Student: A phenylalanine near the end of the target, stage VI sporulation protein F from Eubacteriales, sits among several side chains of this nanobody.

The target sequence is: MNQKDFFSTPEFQKLHPVKKQIIQELVSNQETMSPETMLSKVMTINKELSKRNLNFSKEESSLLIQILKQSMSPSDQQKVDLLMGLFHR

The starting nanobody is: QVQLVESGGGLVQAGGSLTLSCVASGRTSSIKIMGWFRQAPGKEREFVAAILWFFGMTNYADSVKGRFTISRDDAKNTVYLQMNSLKPEETAVYYCAAVAVDLSSPELDPTRYWGQGTQVTVSS

Here is the predicted structure of the unmutated complex.
Amino acid sequence: MNQKDFFSTPEFQKLHPVKKQIIQELVSNQETMSPETMLSKVMTINKELSKRNLNFSKEESSLLIQILKQSMSPSDQQKVDLLMGLFHR
Amino acid sequence: QVQLVESGGGLVQAGGSLTLSCVASGRTSSIKIMGWFRQAPGKEREFVAAILWFFGMTNYADSVKGRFTISRDDAKNTVYLQMNSLKPEETAVYYCAAVAVDLSSPELDPTRYWGQGTQVTVSS
């Protein structure tokens, strides 16, 4: 799923407006960030959202990971896949 | 280059609660997953719970869902395991574990680190 198609999906459209804005900003800036930097930004944003009692659900987080991963190079995609595999084991 | 130190183990009555802590030190910036395993006498080490550091996503063994909660304090590089409604069969040494991966490296070589373990004893 490419990024433009994702923004048109019902899953994205149902998100809280703050979550939509955050995802759009992450996707817009993705080309200028390493995977380490991008994941660090996600962590910072999740902390800020948690203070407002807004959290990405497990399903929403998985979807965001898949969208961000599809914009990465193949080698960076492999890094994320390895990490997610270790997490589920 | 990562050290994990557990604390909070001890003796507790069945039905009781206990909170374990694990503090990470050293090269903690590469840690991507932290979690807990346990090993009862004569049994293999088994998975209990894990947290994915950057999203806060959690994963639990089926036997502990609804009773145990993993959480983190990344300012302190600490993960917690809140254990409620403890059962005698949950008597074990509980080990903190971390997975470190340097995503900026061209070669992906994940490393798993273990703590020393903390004894949890649940009396009937």
């Amino acid at each position: 799923m490419n990024q433009k198609d994702f923004f048109s999906t019902p899953e994205f459209q149902k998100l809280h407006p703050v979550k939509k804005q955050i995802i759009q900003e992450l996707v817009s800036n993705q080309e200028t960030m390493s995977p380490e930097t991008m994941l660090s930004k996600v962590m910072t944003i999740n902390k800020e959202l948690s203070k407002r009692n807004l959290n990405f659900s497990k399903e929403e987080s998985s979807l965001l990971i898949q969208i961000l991963k599809q914009s990465m190079s193949p080698s960076d995609q492999q890094k994320v896949d390895l990490l997610m595999g270790l997490f589920h084991r | 280059q990562v050290q994990l130190v557990e604390s909070g183990g001890g003796l507790v009555q069945a039905g009781g609660s206990l909170t374990l802590s694990c503090v990470a030190s050293g090269r903690t910036s590469s840690i991507k997953i932290m979690g807990w395993f346990r090993q009862a006498p004569g049994k293999e080490r088994e998975f209990v719970a894990a947290i994915l550091w950057f999203f806060g996503m959690t994963n639990y063994a089926d036997s502990v869902k609804g009773r145990f909660t993993i959480s983190r304090d990344d300012a302190k590089n600490t993960v917690y395991l809140q254990m409620n409604s403890l059962k005698p069969e949950e008597t074990a040494v509980y080990y903190c574990a971390a997975v470190a991966v340097d995503l900026s490296s061209p070669e992906l070589d994940p490393t798993r680190y273990w703590g020393q373990g903390t004894q949890v004893t649940v009396s009937s």

How are its variants judged?

Tutor: Each is compared with the current lead, the best design so far. Structures and binding changes alike are computed, not measured. Your phenylalanine is target F87, part of a mostly helical site.

Student: Take I to V at position 33, F to L at 54 and L to F at 108. Binder I33 in CDR1 touches target L83, L86 and F87; F54 in CDR2 meets L39, N46 and L83; L108 in CDR3 meets K79 and L82. Do these substitutions bring stronger binding?

Tutor: No, predicted binding weakens sharply. No reliable pose emerges, and none of the three can be blamed individually.

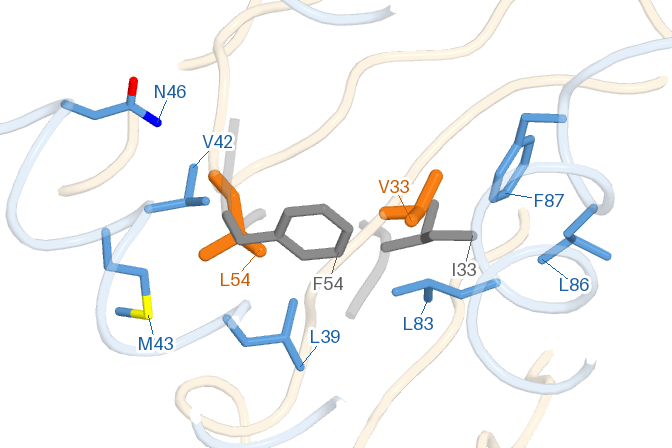
Binder F to L at 54 and I to V at 33 near target L39, L83 and F87, with old side chains gray, new ones orange and target residues blue. In every panel, a dashed line is a polar contact in that particular model; the text goes by what most predictions agree on, which may be fewer bonds.

Student: Binder W53 in CDR2 rests against target M43. Does W to V at position 53 make a better binder?

Tutor: No, it is predicted to be about the same, so the starting design stays. Valine only grazes M43, suggesting that this contact contributes little.

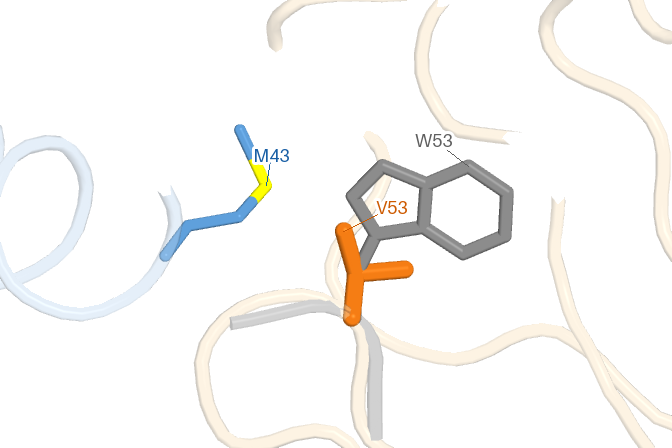
Binder W to V at 53, beside target M43.

Student: Consider N to S at position 59, L to H at 103 and L to W at 108. Binder N59 touches target F87, L103 meets E36, L39 and K79, and L108 meets K79 and L82. Would these be expected to raise or lower binding?

Tutor: Lower it greatly, most likely. The nanobody has no dependable placement, so contacts cannot identify the cause.

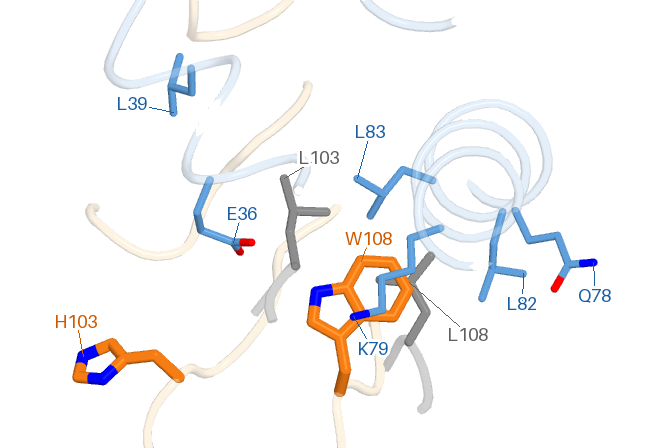
Binder L to W at 108 and L to H at 103, near target E36, K79 and L82.

Student: Binder F55 in CDR2 nestles among target V42, S61, L64 and I65. Will the target be bound less tightly after F to Y at position 55?

Tutor: Yes, far less tightly in the prediction, with no settled pose. Tyrosine adds only a hydroxyl, which this largely nonpolar pocket may have trouble accommodating.

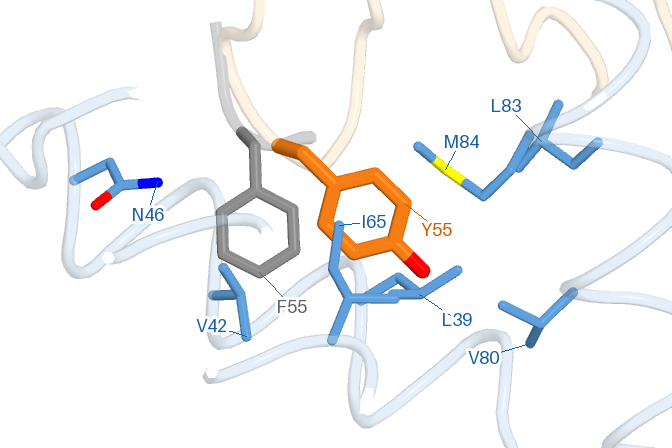
Binder F to Y at 55, laid onto the earlier design's pose, near target V42, N46 and I65.

Student: Binder I33 and N59 both touch target F87, while F54 lies against L39 and L83. Do I to T at position 33, F to L at 54 and N to S at 59 strengthen binding?

Tutor: No, modelled binding weakens greatly, and the pose is uncertain. Shrinking three interface side chains may remove too much packing, though their effects cannot be separated.

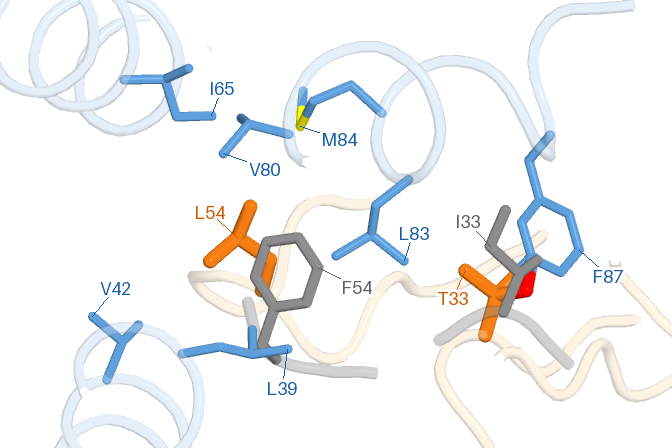
Binder F to L at 54 and I to T at 33, near target L39, L83 and F87.

Student: Binder M57 in CDR2 touches target S61 and F87. Does M to I at position 57 improve the binder?

Tutor: Yes, by a large predicted margin, and this becomes the current lead. I57 keeps both contacts and adds target K58. Elsewhere, binder F55 reaches target L39 and binder R72 reaches M43. The branched, less flexible isoleucine may steady the loop.

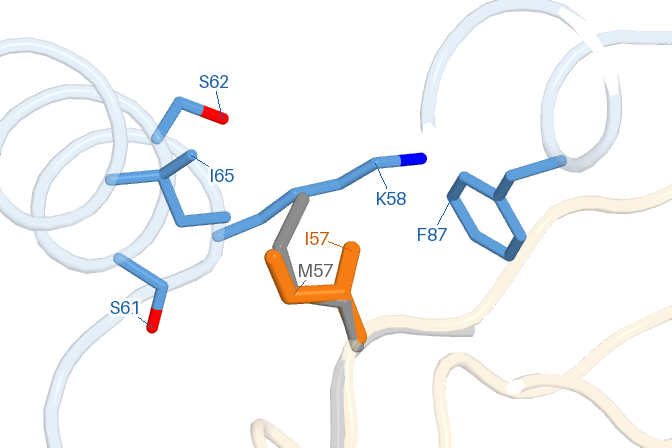
Binder M to I at 57, near target K58, S61 and F87.

Student: Binder S30 in CDR1 has no lasting target contact. Would S to N at position 30 raise or lower binding?

Tutor: Lower it steeply, the prediction says, leaving no trustworthy pose. The contacts do not explain this.

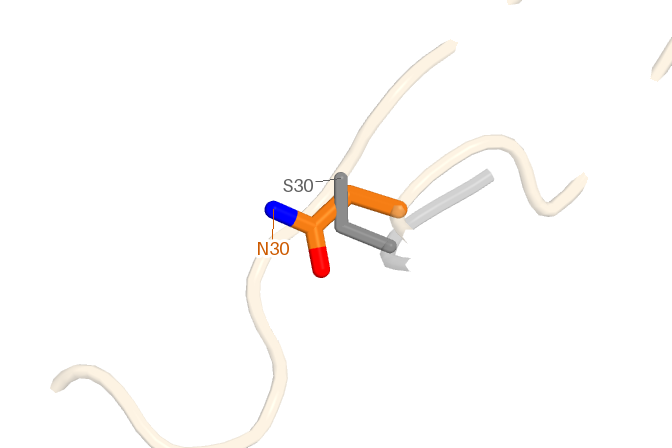
Binder S to N at 30, with no target residue close enough to draw.

Student: Take S to Y at position 29, K to Y at 32 and L to W at 103. Binder S29 grazes target E36, K32 forms a salt bridge with E36 and touches L39 and L83, and L103 meets P35, E36 and K79. Will the target be held less tightly?

Tutor: Yes, less tightly, as modelled. Y29 still grazes E36, and W103 lies against target P35, E36, L39 and L83. Y32 touches L39, L83 and L86 and hydrogen-bonds to the L83 backbone, but the salt bridge is gone, which may contribute.

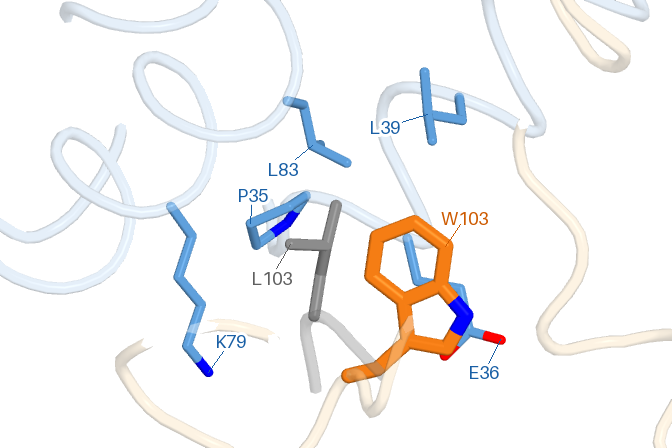
Binder L to W at 103, near target P35, E36 and K79.

Student: Suppose S to Y at position 29 and L to W at 103 come instead with S to D at 105, where the serine makes a backbone hydrogen bond with target K79. Is binding stronger than the current lead's?

Tutor: Yes, stronger binding is predicted, and all three carry forward. W103 spreads over target P35, E36, D76, K79 and V80 and hydrogen-bonds to E36, while Y29 and D105 keep their predecessors' contacts. The larger ring plausibly fills more space, and aspartate may suit the positive K79, but this variant isolates neither.

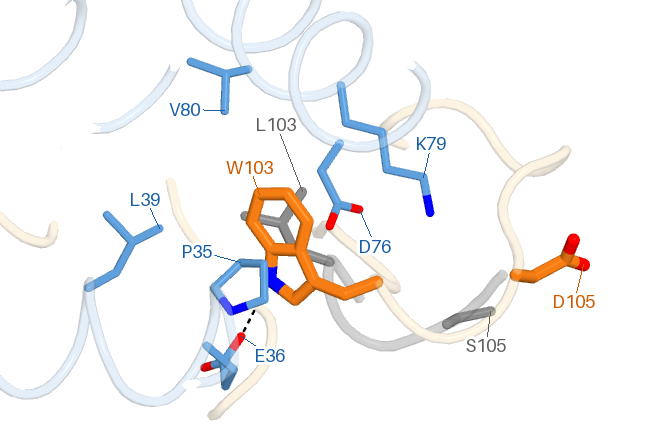
Binder L to W at 103 and S to D at 105, near target E36, D76 and K79.

Student: Binder F55 occupies its pocket by target V42 and I65, I57 touches K58 and F87, and R112 hydrogen-bonds to the L86 backbone. Do F to L at position 55, I to M at 57 and R to D at 112 make a better binder?

Tutor: No, a much worse one by prediction, without a reliable pose. Undoing the helpful isoleucine and reversing the charge at 112 could both matter, but the substitutions are confounded here.

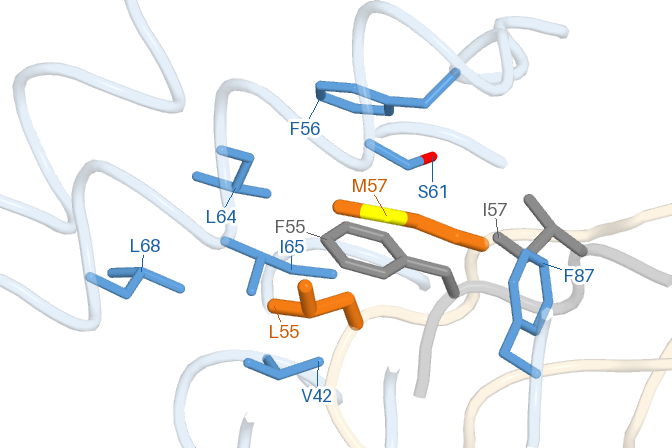
Binder F to L at 55 and I to M at 57, near target V42, I65 and F87.

Student: What about F to W at position 55, in that same pocket, with N to D at 59 and D to K at 109? Binder N59 hydrogen-bonds to the target F87 backbone, and D109 touches L82. Would binding rise or fall?

Tutor: It would be expected to fall a long way, and the placement becomes uncertain. Tryptophan may crowd the pocket, and aspartate lacks asparagine's hydrogen-bond donor, though neither is isolated.

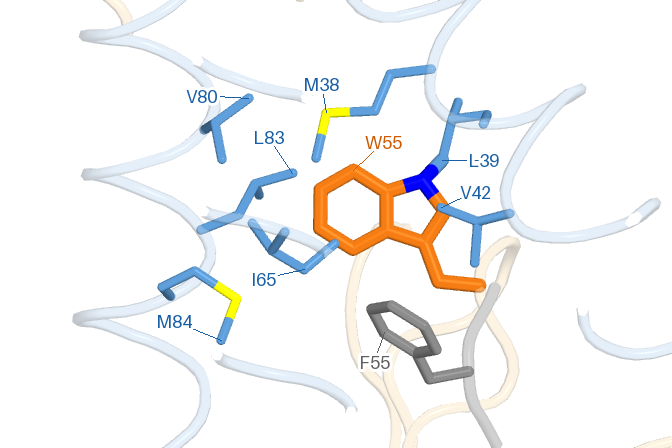
Binder F to W at 55, near target L39, V42 and I65.

Student: Binder K32 still pairs with target E36 and leans on L39 and L83. Will binding be looser after K to Y at position 32 alone?

Tutor: Yes, far looser in the prediction, with no dependable pose. Both variants carrying Y32 lose ground, suggesting that lysine's charge pairing with E36 matters.

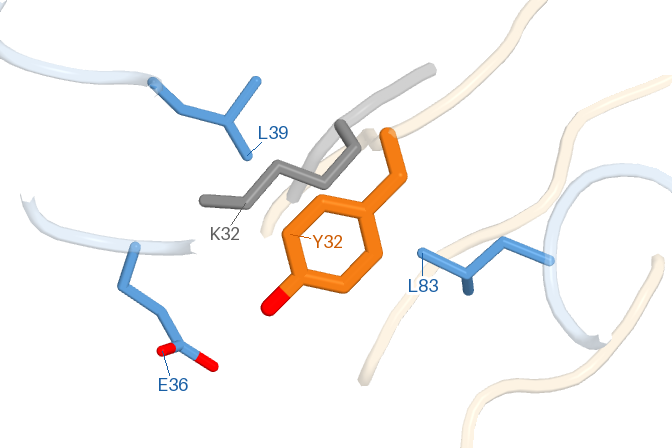
Binder K to Y at 32, near target E36, L39 and L83.

Student: In CDR3, D105 has a backbone hydrogen bond with target K79, P106 brushes S75 and K79, and R112 bonds to the L86 backbone. Do D to E at position 105, P to S at 106 and R to K at 112 strengthen binding?

Tutor: No, computed binding weakens greatly. E105 and S106 make no lasting contact, K112 sits near the likewise positive target R89, and binder V99 loses target L83 and L86. Repulsion and a looser loop could both contribute.

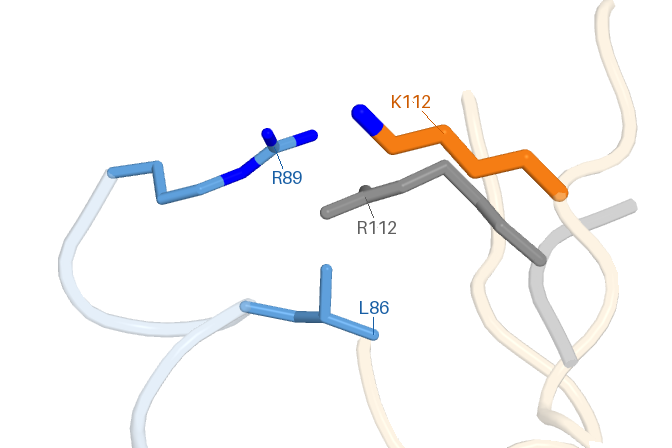
Binder R to K at 112, near target L86 and R89.

Student: Binder F55 still touches target V42, S61, L64 and I65. Does F to L at position 55 alone make a better binder?

Tutor: Yes, it is predicted to, and this becomes the current lead. L55 keeps V42, S61 and I65, gives up L64, and gains packing and a backbone hydrogen bond with target N46. A smaller nonpolar side chain may seat more easily. The earlier loss involving L55 therefore probably arises from its companions at 57 and 112.

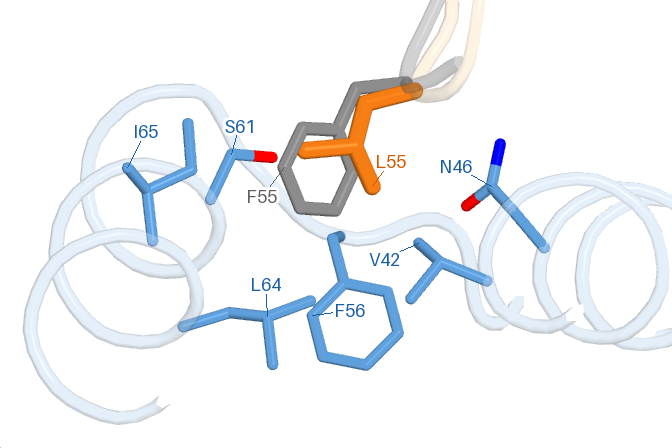
Binder F to L at 55, near target V42, N46, S61 and I65.

Student: Binder L108 now only skims target K79. Would L to E at position 108 be expected to raise or lower binding?

Tutor: Lower it, most likely. E108 makes a backbone hydrogen bond with K79 but no salt bridge. Binder V101 loses target K79 and L83, and binder D102 loses its bond to K79 and approaches the negative E36, so the loop may be shifting unfavorably.

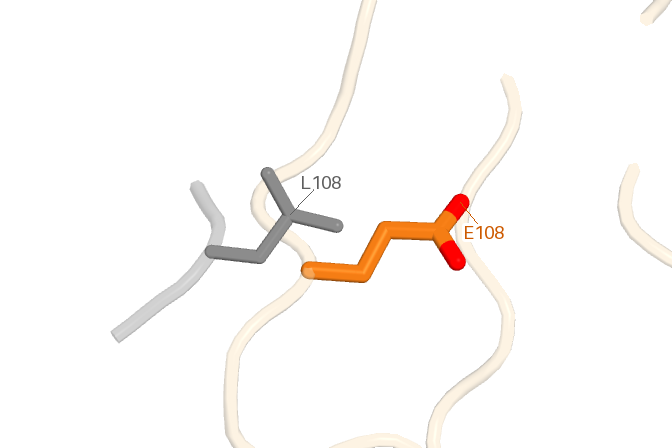
Binder L to E at 108, with no target residue close enough to draw.

Student: Binder W103 covers target P35, E36, L39, D76, K79 and V80. Will the target be bound less tightly after W to L at position 103?

Tutor: Yes, far less tightly, as modelled, with no settled pose. Earlier leads manage with leucine, so this one seems to have come to depend on tryptophan's broad ring and its hydrogen bond to E36.

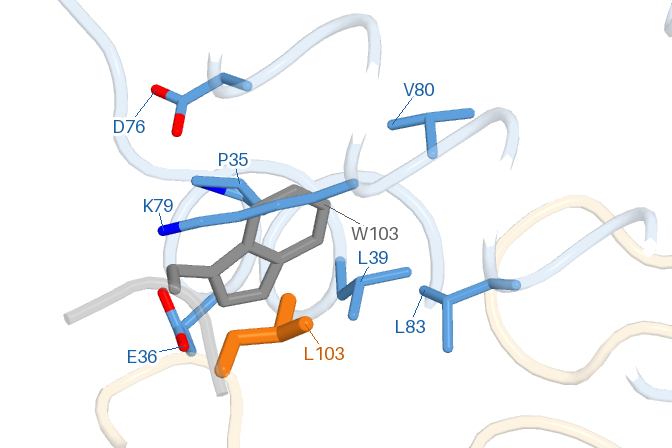
Binder W to L at 103, near target P35, E36, K79 and V80.

Student: Binder I33 touches target L83, L86 and F87, L52 touches M84 and F87, and S104 has no regular partner. Do I to R at position 33, L to V at 52 and S to W at 104 bring stronger binding?

Tutor: No, predicted binding weakens drastically, and the pose is unresolved. A charge against that nonpolar patch is a plausible cause, but the other substitutions could share the blame.

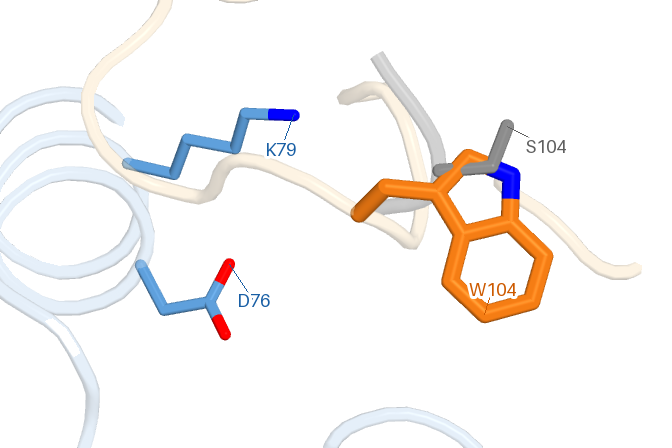
Binder S to W at 104, laid onto the earlier design's pose, near target D76 and K79.

Student: Which design comes out best overall?

Tutor: The current lead, predicted to bind far better than the start, with a confidently modelled interface. It carries S to Y at position 29, F to L at 55, M to I at 57, L to W at 103 and S to D at 105.

Its sequence is: QVQLVESGGGLVQAGGSLTLSCVASGRTYSIKIMGWFRQAPGKEREFVAAILWFLGITNYADSVKGRFTISRDDAKNTVYLQMNSLKPEETAVYYCAAVAVDWSDPELDPTRYWGQGTQVTVSS

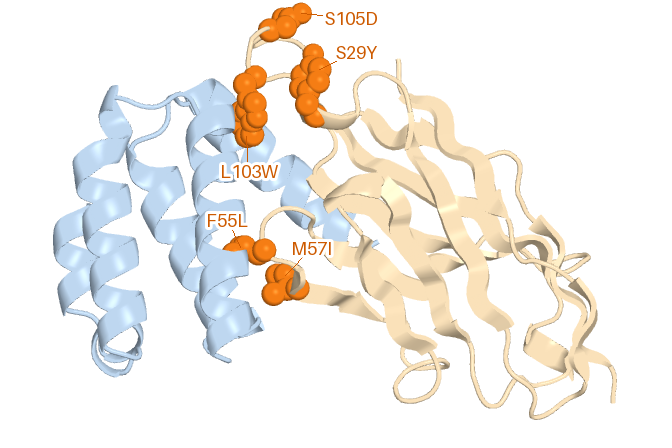
The whole final complex, with the target pale blue, the binder pale orange and side chains that differ from the start as orange spheres.

Student: So what does this target want from a binder?

Tutor: The predictions favor nonpolar cover for target L83, M84, L86 and F87, supplied by binder I33, L52 and I57, though only position 57 is varied alone. They favor leucine at 55 against target V42 and I65, lysine at 32 to pair with target E36, and, in this design, tryptophan at 103 spanning target P35 and V80. Binder N59 and R112 offer hydrogen bonds to the target backbone and seem worth keeping, although that evidence comes from combined substitutions. Position 53 tolerates valine.

They disfavor tyrosine at binder positions 32 and 55, glutamate at 108 and, for reasons the contacts leave open, asparagine at 30. They also favor trying substitutions singly, since a helpful one can hide inside a losing variant.